# Fitting an antibody to a phosphopantetheine-binding protein

How can an antibody cover exposed hydrophobic side chains while satisfying the charges and backbone groups beside them? That is the problem posed by this largely helical site on a phosphopantetheine-binding protein from Enterobacterales. All structures and outcomes here are computed predictions, not measurements.

Target sequence: MKILSDINNIKELCSKQINIDKNKFSDKDNLIKLGLDSIGFMQCLYIFQKNGYAITLKDLYLNPTIKGWYKILKNQI

Starting antibody Fv: VH: QVQLVQSGAEVKKPGSSVKVSCKASGYTDTKYLISWVRQAPGQGLEWIGGIFVSSGNANYNAKFQGRVTITVDKSTTTAYMELSSLRSEDTAVYFCARQDFGYYDFSLDVWGQGTTVTVSS VL: DIQMTQSPSSLSASVGDRVTITCKASQSISKFLAWYQQKPGKAPKFLIYAASKLQSGVPDRFSGSGSGTDFTLTISSLQPEDFATYFCQQYDQILLTFGQGTKLEIK

Predicted complex (target, then binder):
């Protein structure tokens, strides 16, 4: 698994979960409104935690955008 | 109605393995997790791991990493938990449970009846 | 790991009493907390999710409250069928953890 702190990797993961081309939505778009459902959120949480990130369900729902998630993940060293 | 039915009780010797099944019925899709939770006699509940039925991706409590394998057979809607290198402290009732996928809710809403595993020398 | 600590470990009460059980998380879990009831020899029964929302079919004498680290389960008027062990459980992480349980006994 590539390092998920790269914003393009996060966007790629999310595009697969919502079945929308990563080039057809903005990093600021609300992922819930784009169709990311509860299982998609859990799959993202699973992948982030498996890659060693200390991120929780509350973090993902706080700002459910590519940019918001990237900010949380990149701030973890 | 969603139901989880588990395999029957097992008596095992130390060092052996056990494989418990959990058959799901009444489901309309594969968009759920099956978690495994155990309860030693007179003790609380301990999460072992879980599996996304759709992808087959499993996640484990680090306490059991290396000794447990969780799998799913989509064609029979049956999840399996195999625990190896058994010790007496593995004696417990093993439950499977569905993680509910309501919007913003991932609690364990449906539980199997439990499978008693006894490890004795 | 998020540790969940319940209080008290056991408690004796009479039918009709108001009972309060608390649950403390070792770090904030927002409202991602569930409560379960378990009777001897049975699987846990799901009661409350999102700290305060009752699952369908759960009597309204059960209520939950709290957010962050401190959570409470209340039974407003205890009934004979309510004598059981109660567990809290966080689901803010994939690694699910449970409180140690609170045994609610008659008398």
């Amino acid at each position: 698994m590539k390092i998920l702190s790269d914003i393009n990797n996060i966007k790629e993961l999310c595009s697969k979960q919502i079945n929308i081309d990563k080039n057809k939505f903005s990093d600021k778009d609300n992922l819930i409104k784009l169709g990311l459902d509860s299982i998609g959120f859990m799959q993202c949480l699973y992948i982030f935690q498996k890659n060693g990130y200390a991120i929780t369900l509350k973090d993902l729902y706080l700002n459910p955008t590519i940019k918001g998630w990237y900010k949380i993940l990149k701030n973890q060293i | 109605q969603v139901q989880l039915v588990q395999s029957g009780a097992e008596v095992k010797k130390p060092g052996s393995s056990v494989k418990v099944s959990c058959k799901a019925s009444g489901y309309t899709d594969t968009k759920y997790l099956i978690s495994w939770v155990r309860q030693a006699p007179g003790q609380g509940l301990e999460w072992i791991g879980g599996i996304f039925v759709s992808s087959g991706n499993a996640n484990y409590n680090a306490k059991f990493q290396g000794r447990v394998t969780i799998t799913v057979d989509k064609s029979t809607t049956t999840a399996y938990m195999e625990l190896s290198s058994l010790r007496s402290e593995d004696t417990a009732v093993y439950f499977c449970a569905r993680q509910d996928f309501g919007y913003y809710d991932f609690s364990l809403d449906v539980w199997g009846q439990g499978t008693t595993v006894t490890v004795s020398s | 790991d998020i540790q969940m600590t319940q209080s008290p470990s056991s408690l004796s009460a009479s039918v009709g009493d108001r009972v309060t059980i608390t649950c403390k998380a070792s770090q904030s879990i927002s409202k991602f907390l569930a409560w379960y009831q378990q009777k001897p020899g049975k699987a846990p029964k799901f009661l409350i999710y999102a700290a305060s929302k009752l699952q369908s079919g759960v009597p309204d004498r059960f209520s939950g409250s709290g957010s962050g680290t401190d959570f409470t389960l209340t039974i407003s008027s205890l009934q004979p069928e309510d004598f059981a062990t109660y567990f809290c459980q966080q689901y803010d992480q994939i690694l699910l953890t449970f409180g140690q349980g609170t045994k609610l006994e008659i008398k």

Antibody residues carry H: (heavy) or L: (light), numbered sequentially along each chain; target residues have no prefix. Each design is compared with the baseline, the best design so far.

## 1. L:D92T

Problem: What happens when threonine replaces aspartate in CDR-L3?

Solution: The edit is predicted to weaken binding. L:D92 hydrogen-bonds to T56 and the backbone of L57 and K58. Branched, neutral threonine may not reproduce those bonds, though the variant has no reliable pose to inspect.

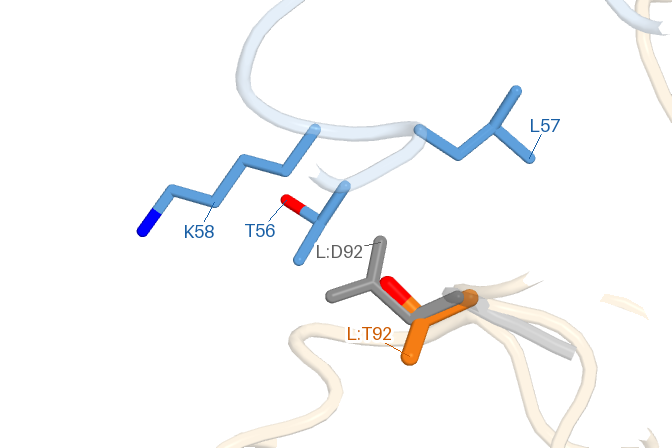
L:D92T beside T56, L57 and K58, with the old side chain gray, the new one orange and target residues blue. Each close-up shows one of several predicted models, with close polar atoms joined by dashes; the discussion ignores those that don't recur across predictions.

## 2. H:K31R + H:N57Y

Problem: How do arginine in CDR-H1 and tyrosine in CDR-H2 fare together?

Solution: Predicted binding weakens. In the baseline, H:K31 forms a salt bridge with D37 and H:N57 rests against Y46. Arginine keeps the charge, so tyrosine's bulk is a plausible culprit, but the new contacts are uncertain.

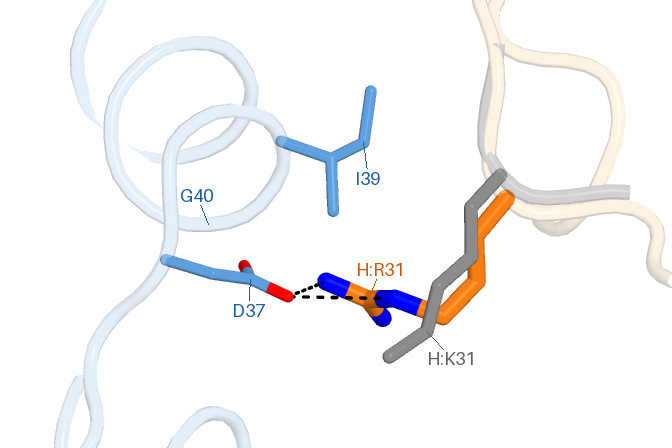
H:K31R near D37, I39 and G40.

## 3. H:K31R + H:F101N

Problem: What if that arginine comes with asparagine in CDR-H3?

Solution: This pair is predicted to strengthen binding and becomes the baseline. H:R31 keeps the salt bridge. H:F101 lay against S38, I39 and M42, with a backbone hydrogen bond to S38; H:N101 leaves M42 and hydrogen-bonds to both D37 and S38. A small amide may suit this polar edge, although neither edit is tested alone.

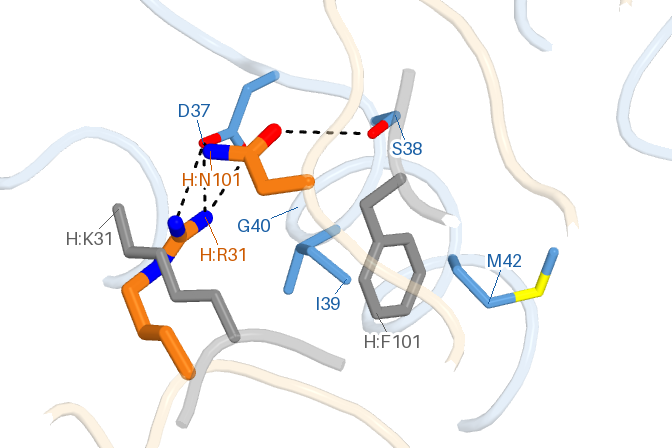
H:F101N + H:K31R with D37, S38, I39 and M42.

## 4. H:S54D + L:I94L

Problem: What follows from an acid in CDR-H2 and leucine in CDR-L3?

Solution: Binding is predicted to weaken sharply. H:S54 only grazes Q43, while L:I94 contacts M42, L45, Y46 and Q49. Added charge or altered branching could be responsible; without a dependable pose, the contacts cannot decide.

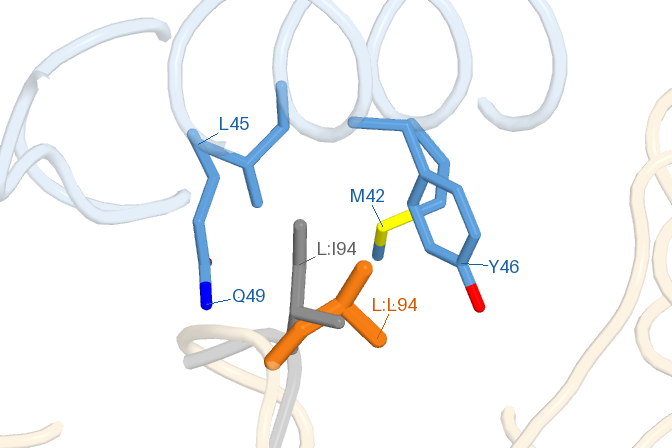
L:I94L overlaid on the baseline pose, near M42, L45, Y46 and Q49.

## 5. H:S54N + H:N59G + H:N101S

Problem: How does binding respond to these exchanges across CDR-H2 and CDR-H3?

Solution: They are predicted to weaken it greatly, leaving the antibody's placement uncertain. Glycine removes the side chain beside Y46, and serine may be too short to bridge D37 and S38 as H:N101 does.

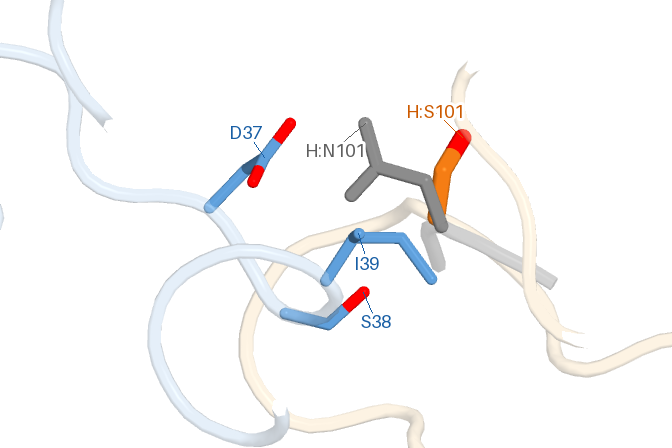
H:N101S beside D37, S38 and I39.

## 6. H:Q99W + H:F106V + L:I94F

Problem: What does redistributing aromatic rings across CDR-H3 and CDR-L3 do?

Solution: It is predicted to strengthen binding, and all three edits carry forward. Where H:Q99 hardly reached I39, H:W99 covers I39 and M42. H:V106 gives up phenylalanine's contacts with S38 and M42, and L:F94 keeps M42 and Y46 but loses L45 and Q49.

Hydrogen bonds shift too: H:S55 gains Q43, and the backbones of H:D100 and H:G102 take over S38 from H:N101. Tryptophan may compensate for the removed ring, but the credit belongs to the set.

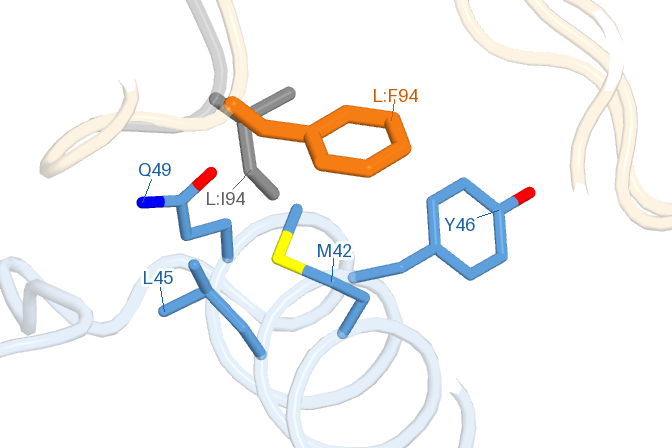
L:I94F among M42, L45, Y46 and Q49.

## 7. H:W99L + L:D92N

Problem: What about leucine in CDR-H3 with a neutral amide in CDR-L3?

Solution: Predicted binding is essentially unchanged, so the baseline stays. H:L99 still touches I39 and M42. L:N92 loses the T56 hydrogen bond and the baseline's salt bridge to K58, yet still bonds to the L57 and K58 backbone. Those backbone bonds may matter more than charge.

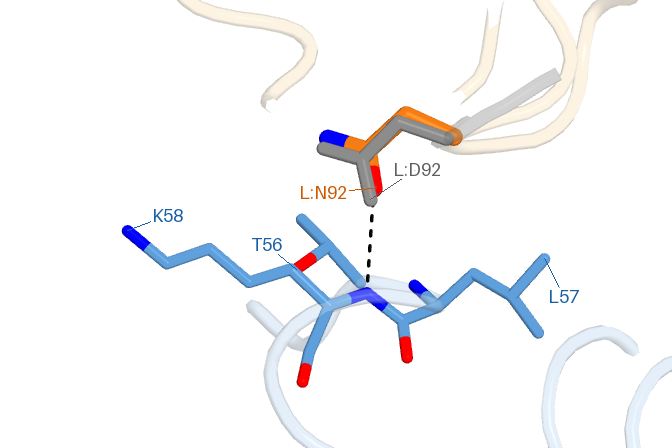
L:D92N beside T56, L57 and K58.

## 8. H:W99Q + H:N101F

Problem: What if two CDR-H3 positions return to their starting residues?

Solution: Much weaker binding is predicted, with no trustworthy pose. Glutamine probably covers I39 and M42 poorly, and phenylalanine's ring cannot replace the hydrogen bond to D37. These residues originally had H:F106 alongside them, so context may matter.

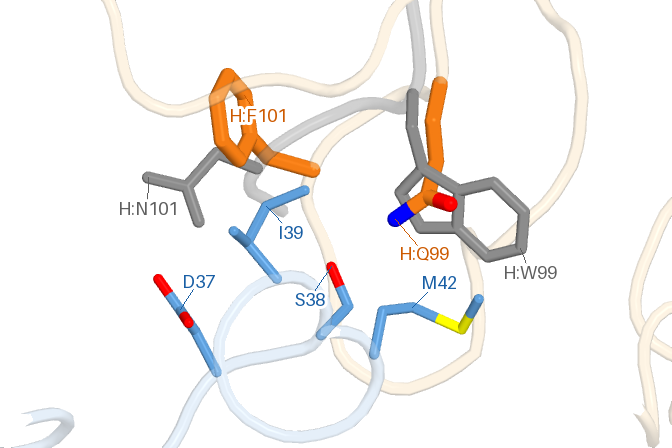
H:N101F + H:W99Q with D37, S38, I39 and M42.

## 9. H:W99Q + L:D92F

Problem: How does the same glutamine fare with phenylalanine in CDR-L3?

Solution: The pair is predicted to weaken binding severely. No clear pose emerges, but the edits remove both the ring over I39 and M42 and the carboxylate that holds T56 through K58.

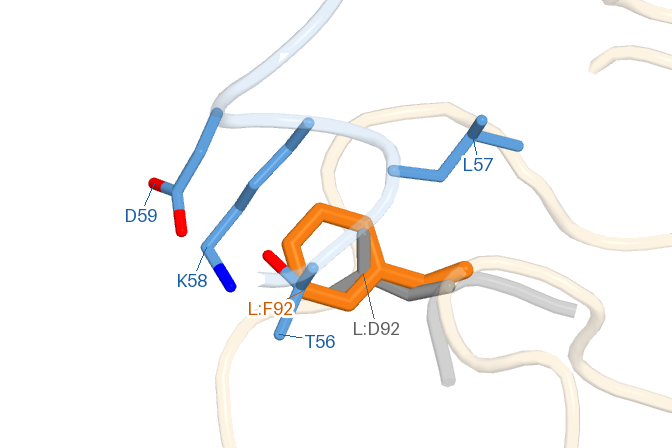
L:D92F overlaid on the baseline pose, near T56, L57, K58 and D59.

## 10. H:R31A + L:Y91F + L:D92Y

Problem: What comes of alanine in CDR-H1 plus two aromatic substitutions in CDR-L3?

Solution: Modelled binding weakens greatly, and the geometry is unresolved. Alanine cannot keep arginine's D37 salt bridge or Q17 hydrogen bond, and tyrosine is probably too large to replace L:D92. Any effect of editing L:Y91, which touches L57, is masked.

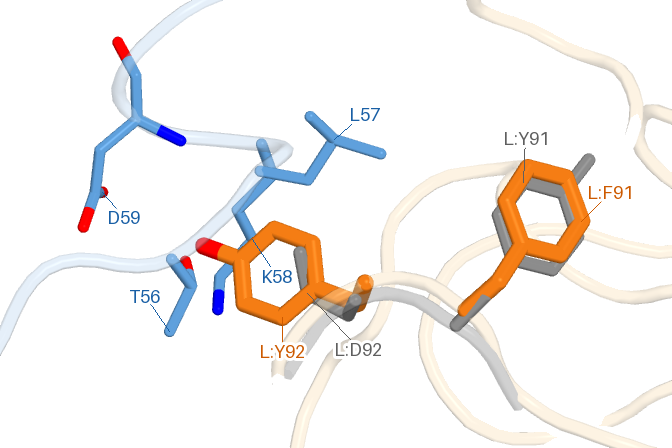
L:D92Y + L:Y91F overlaid on the baseline pose, near T56, L57, K58 and D59.

## 11. H:F52D + H:G102A

Problem: What do aspartate in CDR-H2 and alanine in CDR-H3 bring?

Solution: They are predicted to weaken binding substantially. H:F52 lies against M42, Q43 and Y46, a largely nonpolar surface unlikely to welcome an acid. Alanine might also disturb the H:G102 backbone bonds to S38. No reliable pose confirms either idea.

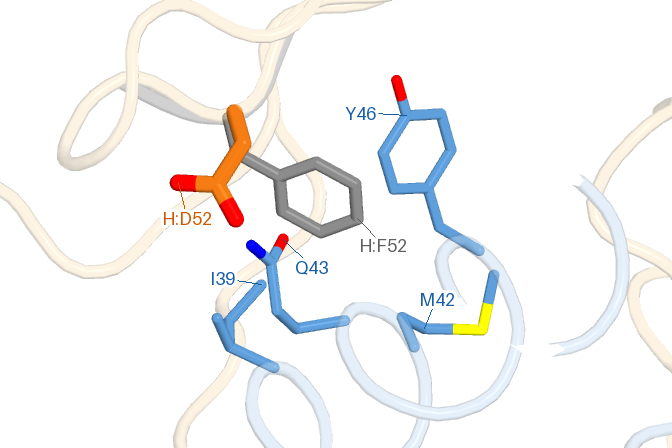
H:F52D overlaid on the baseline pose, near I39, M42, Q43 and Y46.

## 12. H:A58T + H:N59V

Problem: How do neighboring branched residues affect CDR-H2?

Solution: Predicted binding strengthens, making this the baseline. H:T58 keeps the backbone hydrogen bond to Y46, and H:V59 contacts Y46 as asparagine did, while H:G102 loses its bond to the S38 backbone. The contacts do not explain the gain, though nonpolar valine may suit the ring better.

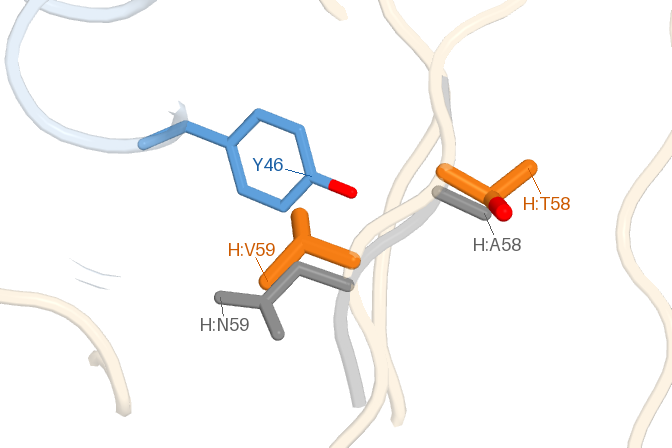
H:A58T + H:N59V beside Y46.

## 13. H:F52Y + L:S28R

Problem: What results from a hydroxyl in CDR-H2 and arginine in CDR-L1?

Solution: Binding is predicted to weaken markedly, and the complex cannot be placed with confidence. The hydroxyl may fit poorly among M42, Q43 and Y46. The L:S28 backbone bonds to K58, so arginine there could bring like charges together.

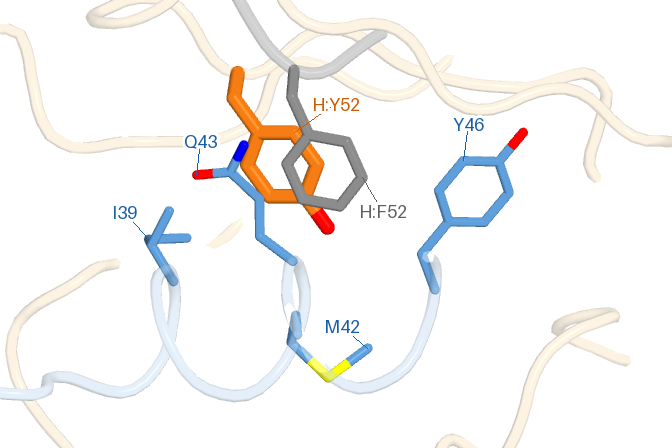
H:F52Y with I39, M42, Q43 and Y46.

## 14. L:Y91F

Problem: What does removing this CDR-L3 hydroxyl do on its own?

Solution: The edit is predicted to strengthen binding and joins the baseline. Tyrosine rested against L57; phenylalanine only brushes L57 and M42, while L:F94 gains contact with Q49. The loop may settle differently. Design 10's loss therefore probably came from its other edits.

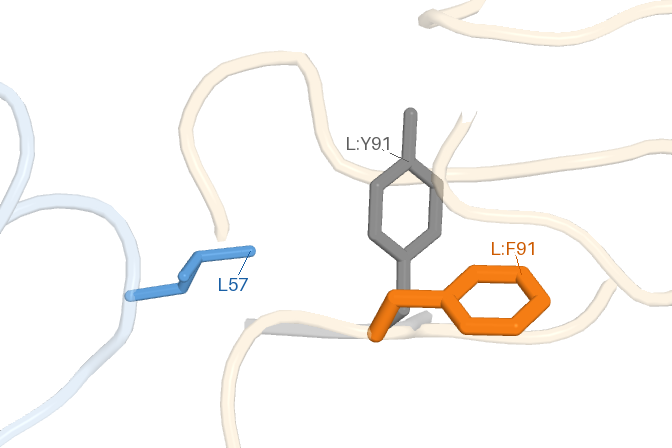
L:Y91F beside L57.

## 15. L:D92L

Problem: What if leucine, similarly shaped but nonpolar, replaces the CDR-L3 aspartate?

Solution: This is predicted to weaken binding greatly. Leucine still touches T56 and K58 and keeps the backbone-to-backbone bond with L57. However, the salt bridge and the side-chain bonds to the L57 and K58 backbone disappear, as do contacts made by L:S28, L:Q93 and L:F94. Packing alone appears insufficient here.

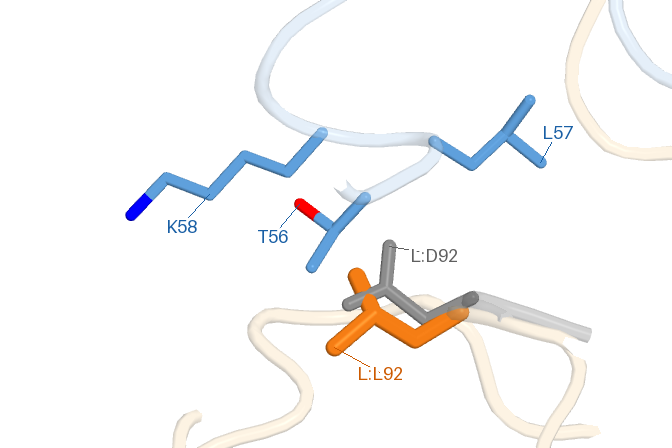
L:D92L beside T56, L57 and K58.

## What this target wants

Design 14 is the best overall, carrying H:K31R + H:A58T + H:N59V + H:Q99W + H:F101N + H:F106V + L:Y91F + L:I94F. It is predicted to bind far more strongly than the start, with moderate confidence in its modelled interface.

Final sequence: VH: QVQLVQSGAEVKKPGSSVKVSCKASGYTDTRYLISWVRQAPGQGLEWIGGIFVSSGNTVYNAKFQGRVTITVDKSTTTAYMELSSLRSEDTAVYFCARWDNGYYDVSLDVWGQGTTVTVSS VL: DIQMTQSPSSLSASVGDRVTITCKASQSISKFLAWYQQKPGKAPKFLIYAASKLQSGVPDRFSGSGSGTDFTLTISSLQPEDFATYFCQQFDQFLLTFGQGTKLEIK

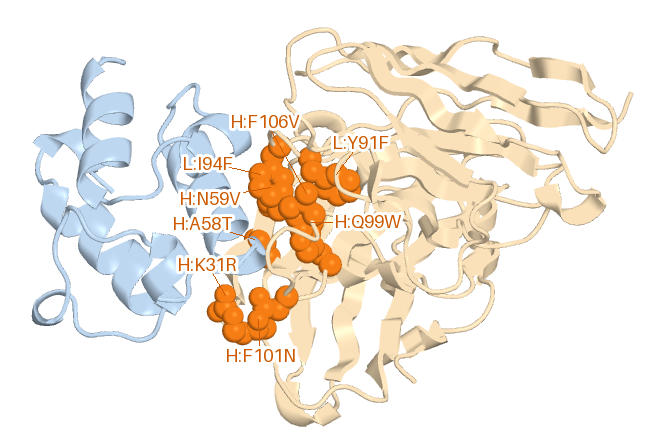
The final complex, with the target pale blue, the antibody pale orange and side chains that differ from the start as orange spheres.

The predictions favor hydrophobic cover over I39, M42 and Y46, supplied by H:F52, H:V59, L:F94 and H:W99, where leucine also appears workable. At one polar edge, they favor positive H:R31 and the amide of H:N101 facing D37, with the H:G102 backbone meeting S38. At the other, they favor L:D92, or possibly asparagine, accepting hydrogen bonds from the L57 and K58 backbone, supported by aromatic L:F32 and L:F91.

The clearest things to avoid are leucine and threonine at L:92. Aromatics there, polar substitutions at H:52 and a return to glutamine at H:99 also look unfavorable, although those predictions come only from combined edits.